A minibinder for a Psychrobacter HicB family antitoxin

The surface our binder covers runs across a set of strands and the helices beside them. It is rich in acidic side chains, with polar groups and a few hydrophobic ones in between, and it belongs to a HicB family antitoxin from a type II toxin-antitoxin system in Psychrobacter.

Here is the target sequence: MSNLYPAKFEECFTEVEHSIGPDYHISDGFVVTFRDVPEANTQGDTFIEAAEMAQDALQTAMEFYDEDNKPRPKPSAAIHGDVMIDINSEVQSD

We start from this 89-residue helical minibinder: VKKSFLERLYLQYSNSETEDARSFALVIQAMLKDKSIQRQIVAALDDEEEFKRIVNELQKEQGLDFTEKQLRRFFRRFKRQRRTFLRSV

Predicted structure:
């Protein structure tokens, strides 16, 4: 039984004004979605922060299922490009 | 808080199979509609009683009826994602 859930990381970009030449885009962090636990979607400013926020959101969702005596959503098989998030792993913050 | 982030959260929570998540989407919707509500909620993320007071006032204005359990869960969701909600765009 795996505590790993597949997550999709999508990089976000923001338009920069008052720069040299026409507007251009810079990285503005990541949005993280879980197809198996849509209420756990989140974001972060960096890949590492987004992973930390995603883990926290996933843990919160699972706590609510447990408190309601409902089975946790089952993780689907990973597809190419997924990042696996472990609900039980400690990720060093900072 | 980024408007596009709140809009994405609203859509995801509104489409959730769980009633708890759909109810949370209503709070997010209120934040999207009124920046004053957004500022109040963000300022209350370290004070559960103040958070509950704000959301209770909101539900009275909109004719909603959140249970105490839902209010505690809303607070836990917001507090755990505090960094996400404190961002400026």
């Amino acid at each position: 039984m795996s505590n790993l859930y597949p997550a999709k990381f999508e990089e976000c970009f923001t338009e920069v004004e008052h720069s040299i030449g026409p507007d251009y885009h810079i990285s503005d962090g990541f949005v993280v979605t879980f197809r198996d636990v849509p209420e756990a979607n989140t974001q972060g400013d960096t890949f590492i922060e987004a992973a930390e926020m995603a883990q926290d959101a996933l843990q919160t969702a699972m706590e609510f299922y447990d408190e309601d005596n409902k089975p946790r959503p089952k993780p689907s098989a990973a597809i190419h490009g997924d990042v696996m998030i472990d609900i039980n792993s400690e990720v060093q913050s900072d | 808080v980024k408007k596009s982030f709140l809009e994405r959260l609203y859509l995801q929570y509104s489409n959730s199979e769980t009633e708890d998540a759909r109810s949370f989407a209503l709070v997010i919707q209120a934040m999207l509609k009124d920046k004053s509500i957004q500022r109040q909620i963000v300022a209350a993320l370290d004070d559960e009683e103040e958070f509950k007071r704000i959301v209770n006032e909101l539900q009275k204005e909109q004719g909603l009826d959140f249970t105490e359990k839902q209010l505690r869960r809303f607070f836990r969701r917001f507090k755990r994602q505090r960094r996400t909600f404190l961002r400026s765009v």

The binder's first helix lies against target E39 and the stretch from N41 to Q43. Its fifth helix presents arginines to target E49, E63, E67 and D68, and loops at either end reach target D28 and D45. Every structure and outcome here is computed rather than measured, with each change judged by how a structure prediction model rates the interface. Changes always refer to the binder, and each variant is made from the running best and compared with it.

We begin with R73->V/Q81->Y/R87->N, which is expected to be a weaker binder. In the fifth helix, R73 forms salt bridges with target E67 and D68, and Q81 hydrogen-bonds to target T42 and the M53 backbone. R87, in the end loop, pairs with target D45 and E49. The variant has no reliable docked structure, so we can only suspect the combined loss of charge and polar fit.

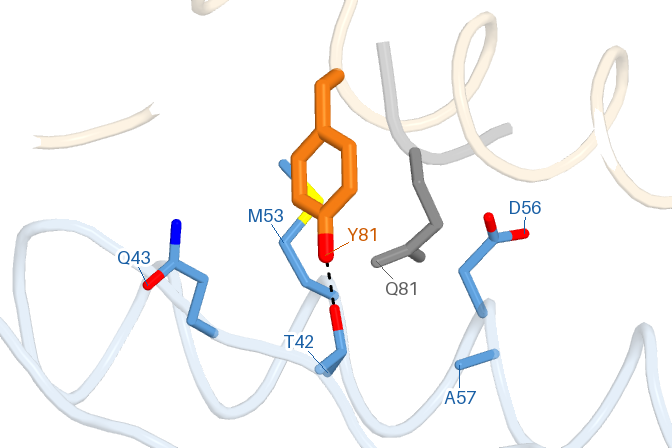
Q81->Y near target T42, M53 and D56, with the old side chain gray, the new one orange and target residues blue. Dashes in these pictures mark polar contacts in a single prediction; the text counts only contacts that most of the models share.

K2->R/A21->F/K52->L is expected to bind more strongly. In the second helix, A21 only grazes target E39, whereas phenylalanine rests against both E39 and F64, plausibly filling unused space. R2 gives up the lysine's salt bridge to target D28 and hydrogen-bonds to it through its own backbone. Position 52 makes no lasting contact either way. The binder also shifts, so credit is hard to assign, but all three changes enter the running best.

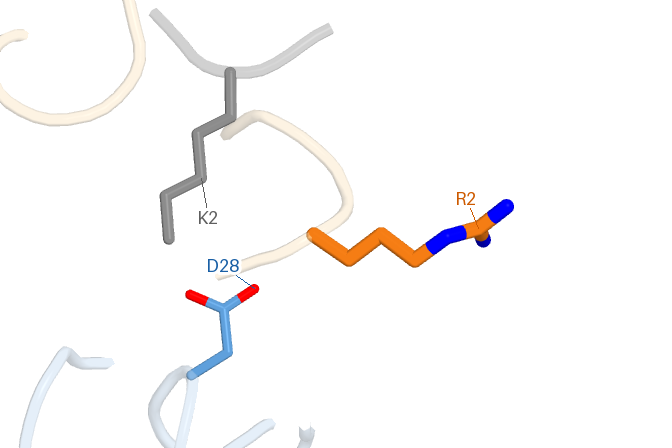
K2->R beside target D28, with the old binder superimposed on the new pose.

With R8->F/R87->F, we expect a stronger binder. R8, in the first helix, touches target V31 and hydrogen-bonds to Q43; the new ring spreads across target V31, N41, T42 and Q43. Strands can offer a flat shelf to an aromatic ring, even where their residues are polar. F87 still lies against target D45 but forfeits the salt bridges, so position 8 seems the likelier source of the gain. We carry both forward.

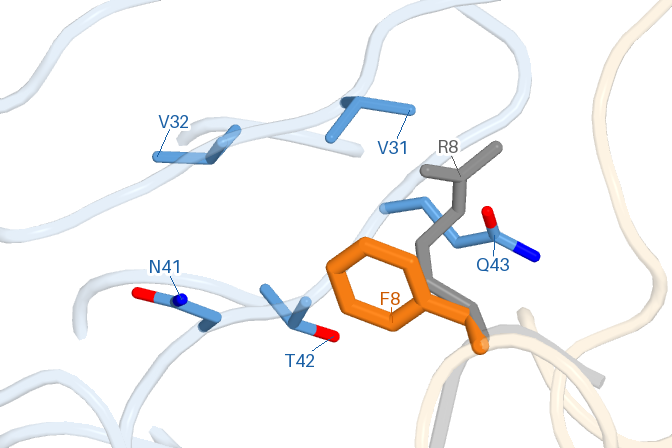
R8->F against target V31, N41, T42 and Q43.

T84->N/F87->K is expected to be a much weaker binder. T84, late in the fifth helix, hydrogen-bonds to the backbone of target Q43 and leans on M53, while F87 covers target D45. The variant cannot be placed with confidence, and the old contacts alone don't explain so large a drop.

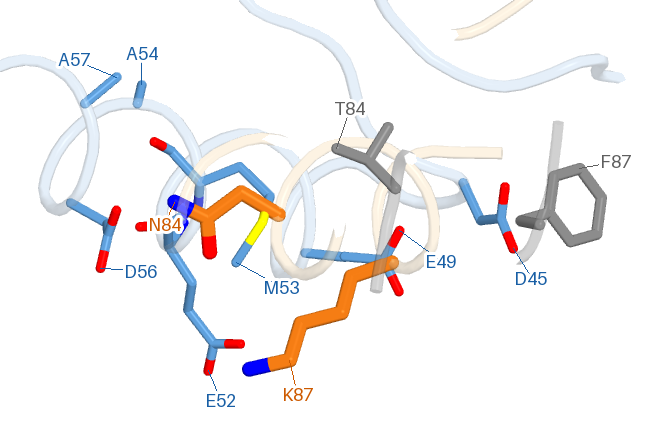
T84->N/F87->K superimposed on the earlier pose, near target D45, E49 and M53.

For F5->Y/R83->V/T84->I, the prediction is far weaker binding. Y5, in the first helix, settles on target Q43. But binder R83 loses its salt bridge to target E52 and its packing on M53, and I84 has no steady contact. F87 leaves target D45 as well. Hydrophobic branches apparently substitute poorly for the polar groups anchoring this end of the helix.

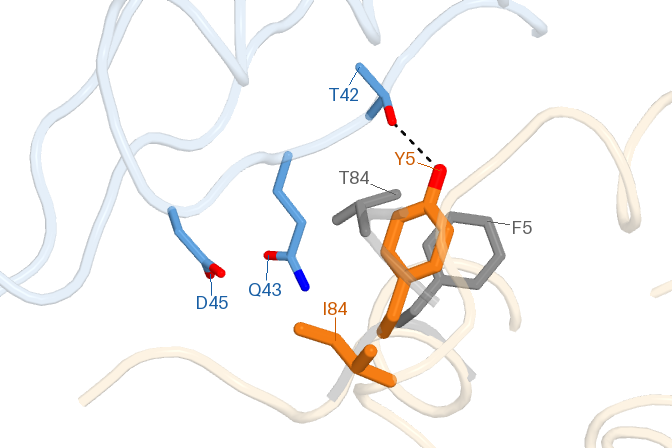
T84->I and F5->Y near target T42, Q43 and D45, with the old binder superimposed on the new pose.

F8->L/Q12->N shortens two side chains on the first helix and is expected to weaken binding. Leucine keeps target N41 through Q43 but no longer reaches V31. N12 still hydrogen-bonds to target N41, now at its backbone. Meanwhile binder D20 comes close to target D68, like charge against like. Lost coverage and repulsion could both contribute.

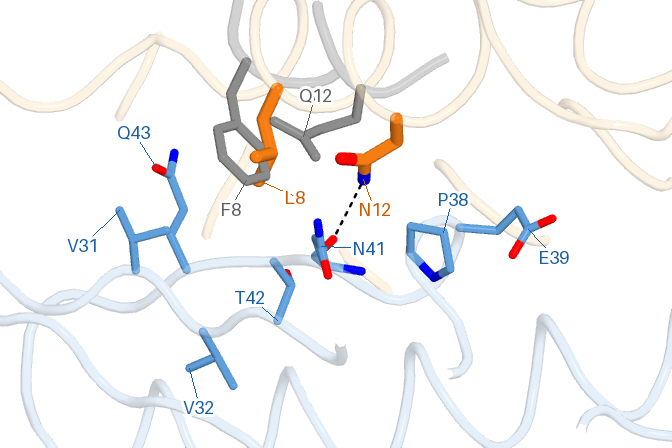
F8->L/Q12->N near target V31, N41, T42 and Q43.

The same pair with a change in the end loop, F8->L/Q12->N/S88->E, is expected to be a much weaker binder. L8 again misses target V31, and although N12 adds packing on target P38 and E39, binder R2 and T84 lose hydrogen bonds to target D28 and Q43. Position 88 makes no persistent contact before or after. Extra negative charge near an acidic surface may explain the steeper fall.

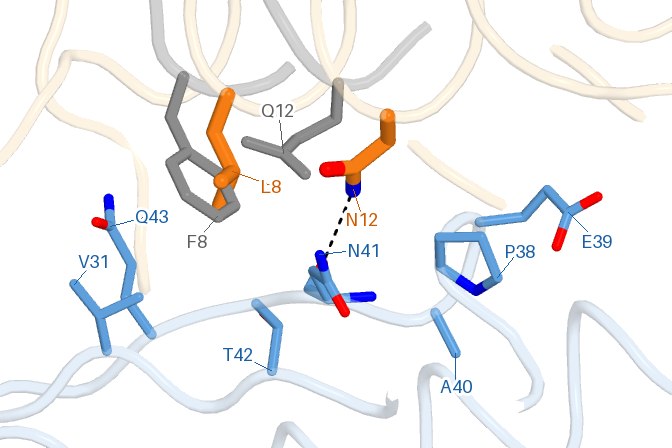
F8->L/Q12->N near target V31, P38, E39 and N41.

Far weaker binding is predicted for K3->L/T84->P/F87->K, which has no dependable pose. Beforehand, the K3 backbone hydrogen-bonds to target Q43, T84 holds target Q43 and M53, and F87 meets target D45. Proline lacks both threonine's hydroxyl and a backbone NH, so it could disturb the helix, though nothing isolates its effect.

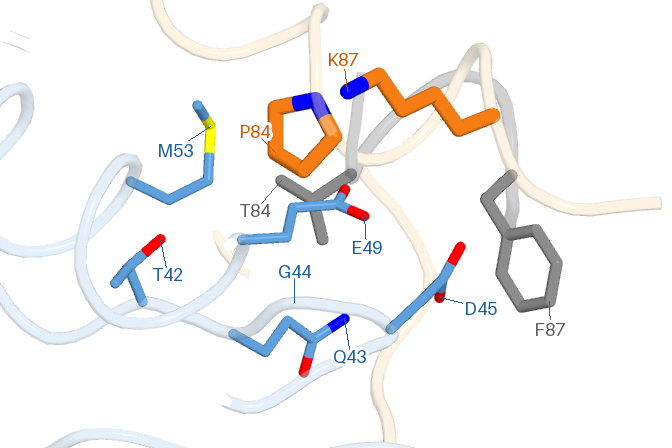
T84->P/F87->K near target Q43, D45, E49 and M53.

D20->S/F87->K is expected to be a weaker binder. Locally, the chemistry looks reasonable. Position 20, in the second helix, goes from no stable contact to touching target F64 and hydrogen-bonding to D68, and K87 forms salt bridges with target D28 and D45. But the binder moves, and R2 loses contacts with target D28, Q43 and G44, which may outweigh those gains.

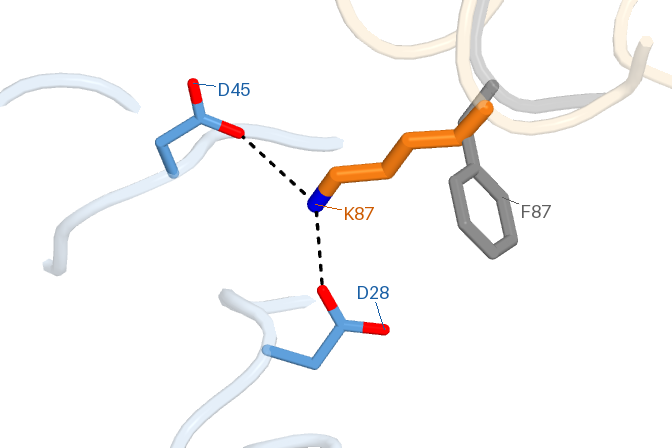
F87->K beside target D28 and D45, with the old binder superimposed on the new pose.

From R2->I/F21->A we expect a much weaker binder. In the running best, R2 lies along target C12, V31 and Q43, hydrogen-bonds to the D28 and G44 backbones, and pairs with D45. Isoleucine has neither that reach nor that charge, and alanine removes the ring from target E39 and F64. No convincing pose emerges, and either loss could be responsible.

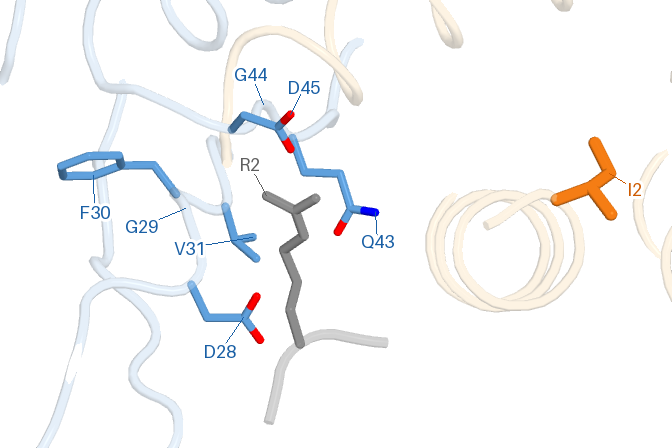
R2->I superimposed on the earlier pose, near target D28, V31, Q43, G44 and D45.

L9->Y/F87->E lowers the expected binding strength. L9, in the first helix, hardly meets target N41, while tyrosine packs and hydrogen-bonds at target T42. However, E87 puts a carboxylate beside target D45 and E49, and binder T84 loses its bond to the target Q43 backbone. Repulsion is a likely culprit.

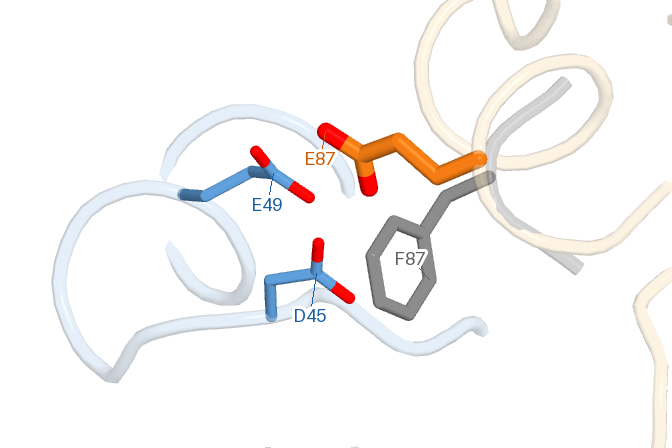
F87->E beside target D45 and E49.

F87->M/S88->D is expected to make a weaker binder. Methionine preserves the packing on target D45, and D88 just brushes target Q43, while binder T84 comes off target M53. These small differences explain little, though we are again adding acid near an acidic patch.

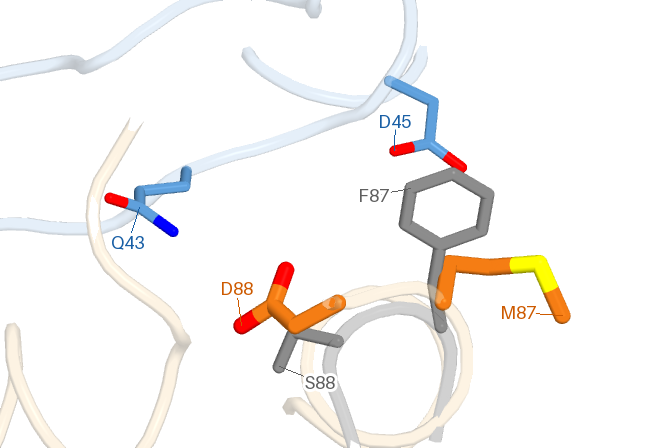
F87->M/S88->D near target Q43 and D45.

With R2->K/R83->Y, predicted binding is much weaker. Lysine keeps the salt bridge to target D45 but lacks arginine's hydrogen bonds to the D28 and G44 backbones, suggesting that charge is only part of the job. Y83 holds neither target E52 nor M53, and binder Q81, T84 and F87 lose contacts too.

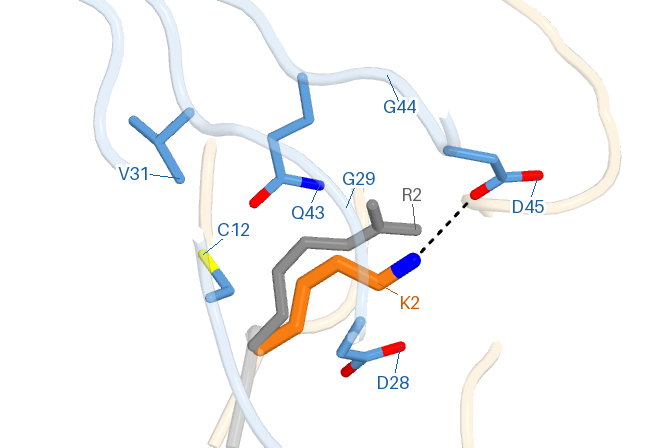
R2->K near target C12, D28, V31, Q43, G44 and D45.

R2->K/R80->F is expected to be a far weaker binder. Besides altering position 2, it removes a fifth-helix arginine that hydrogen-bonds to target T60 and pairs with E63. Phenylalanine can do neither. With no trustworthy pose, we cannot divide the damage between the changes.

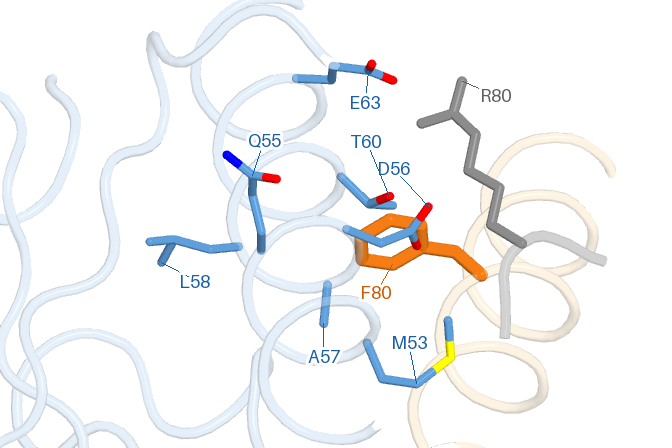
R80->F superimposed on the earlier pose, near target D56, T60 and E63.

I37->Y/T84->N is expected to be a stronger binder. N84 gives up packing on target M53, but keeps the bond to the Q43 backbone and adds one to T42, as an amide that both donates and accepts can. Binder F5 settles onto target T42 and Q43, while F87 eases off target D45. Position 37, in the third helix, makes no steady contact either way. Since T84->N fared badly alongside F87->K, its value seems to depend on context. This pair joins the running best.

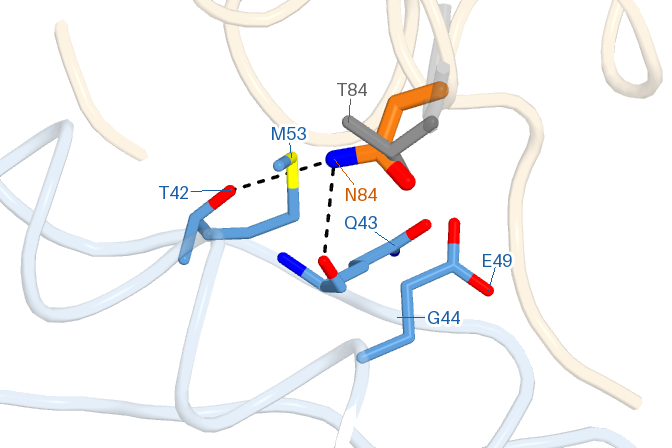
T84->N near target T42, Q43 and M53.

K3->L/F87->K leaves expected binding about the same. K3 barely meets target Q43, and L3 hydrogen-bonds to it through the backbone, which needs no particular side chain. K87 replaces a faint contact with salt bridges to target D45 and E49. Exposed salt bridges compete with water, perhaps explaining the lack of benefit, although the earlier N84 and K87 pairing remains unexplained. We keep the running best.

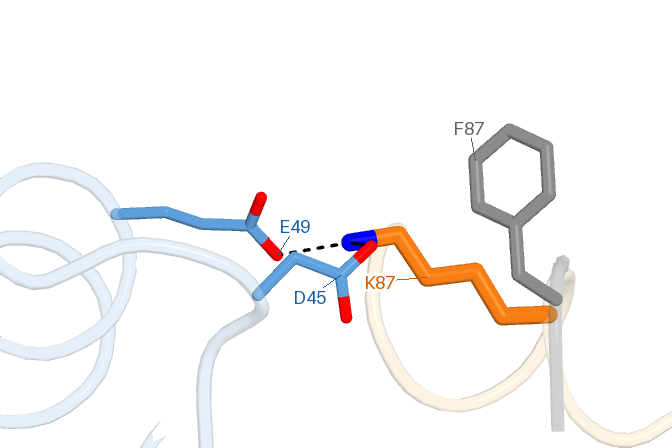
F87->K beside target D45 and E49.

We expect F8->L/Q12->N/D20->S to be a much weaker binder. L8 retains only target T42 from the ring's footprint, while N12 holds target N41 and touches P38. S20 gains target F64 and D68, but, as in the earlier variant with this serine, the binder shifts and R2 loses contacts, here with target C12 and D28. Removing the acid at position 20 does not rescue the shortened pair.

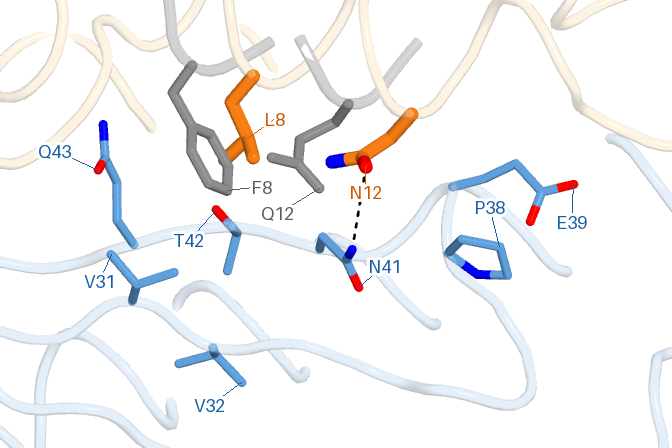
F8->L/Q12->N near target V31, P38, N41 and T42.

For T18->M/F24->I/F87->K, predicted binding is essentially unchanged. M18, in a loop, gains packing on target E39, and position 24, in the second helix, has no steady contact either way. K87 again pairs with target D45 and E49. But binder R73 and R77 lose hydrogen bonds to the backbones of target F64 and N41, so gains and losses may cancel. These changes are not kept.

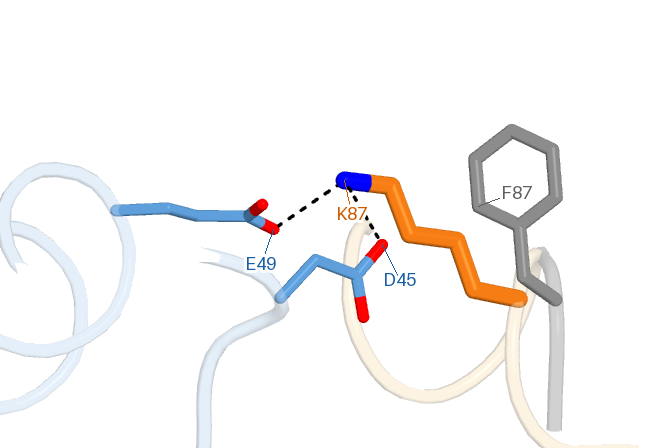
F87->K next to target D45 and E49.

The best design overall therefore carries K2->R/R8->F/A21->F/I37->Y/K52->L/T84->N/R87->F. Its interface is confidently modelled, and it is expected to be a much stronger binder than the starting design.

Here is its sequence: VRKSFLEFLYLQYSNSETEDFRSFALVIQAMLKDKSYQRQIVAALDDEEEFLRIVNELQKEQGLDFTEKQLRRFFRRFKRQRRNFLFSV

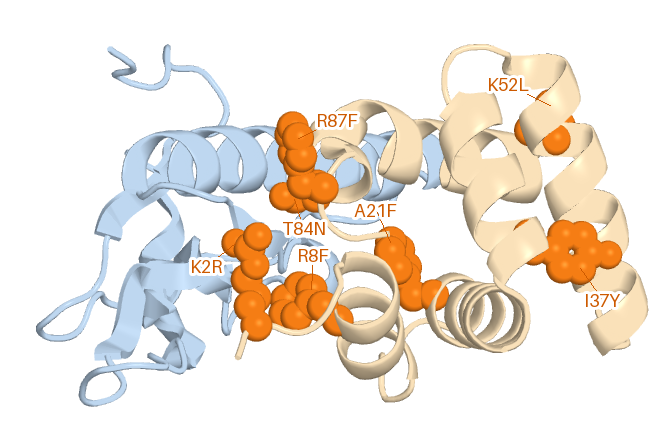
The final complex, with the target pale blue, the binder pale orange and side chains that differ from the start as orange spheres.

So what does this target want? Remembering that changes always came in groups, the predictions favor arginine at binder position 2, reaching target D28, G44 and D45. They favor phenylalanine at 8, across target V31 and N41 to Q43, and at 21, against target E39 and F64, with glutamine at 12 holding target N41. Along the fifth helix, they favor keeping binder K69, R73, R76 and R80 opposite target E63, E67 and D68, keeping R77 and R83, and offering amides at 81 and 84 to target T42 and the nearby backbone. Binder position 87 takes phenylalanine or, in some settings, lysine. The predictions argue against acids at binder 87 or 88, shortening 8 and 12 together, hydrophobic replacements for the fifth helix's polar anchors, and new contacts that come at the cost of R2's hold.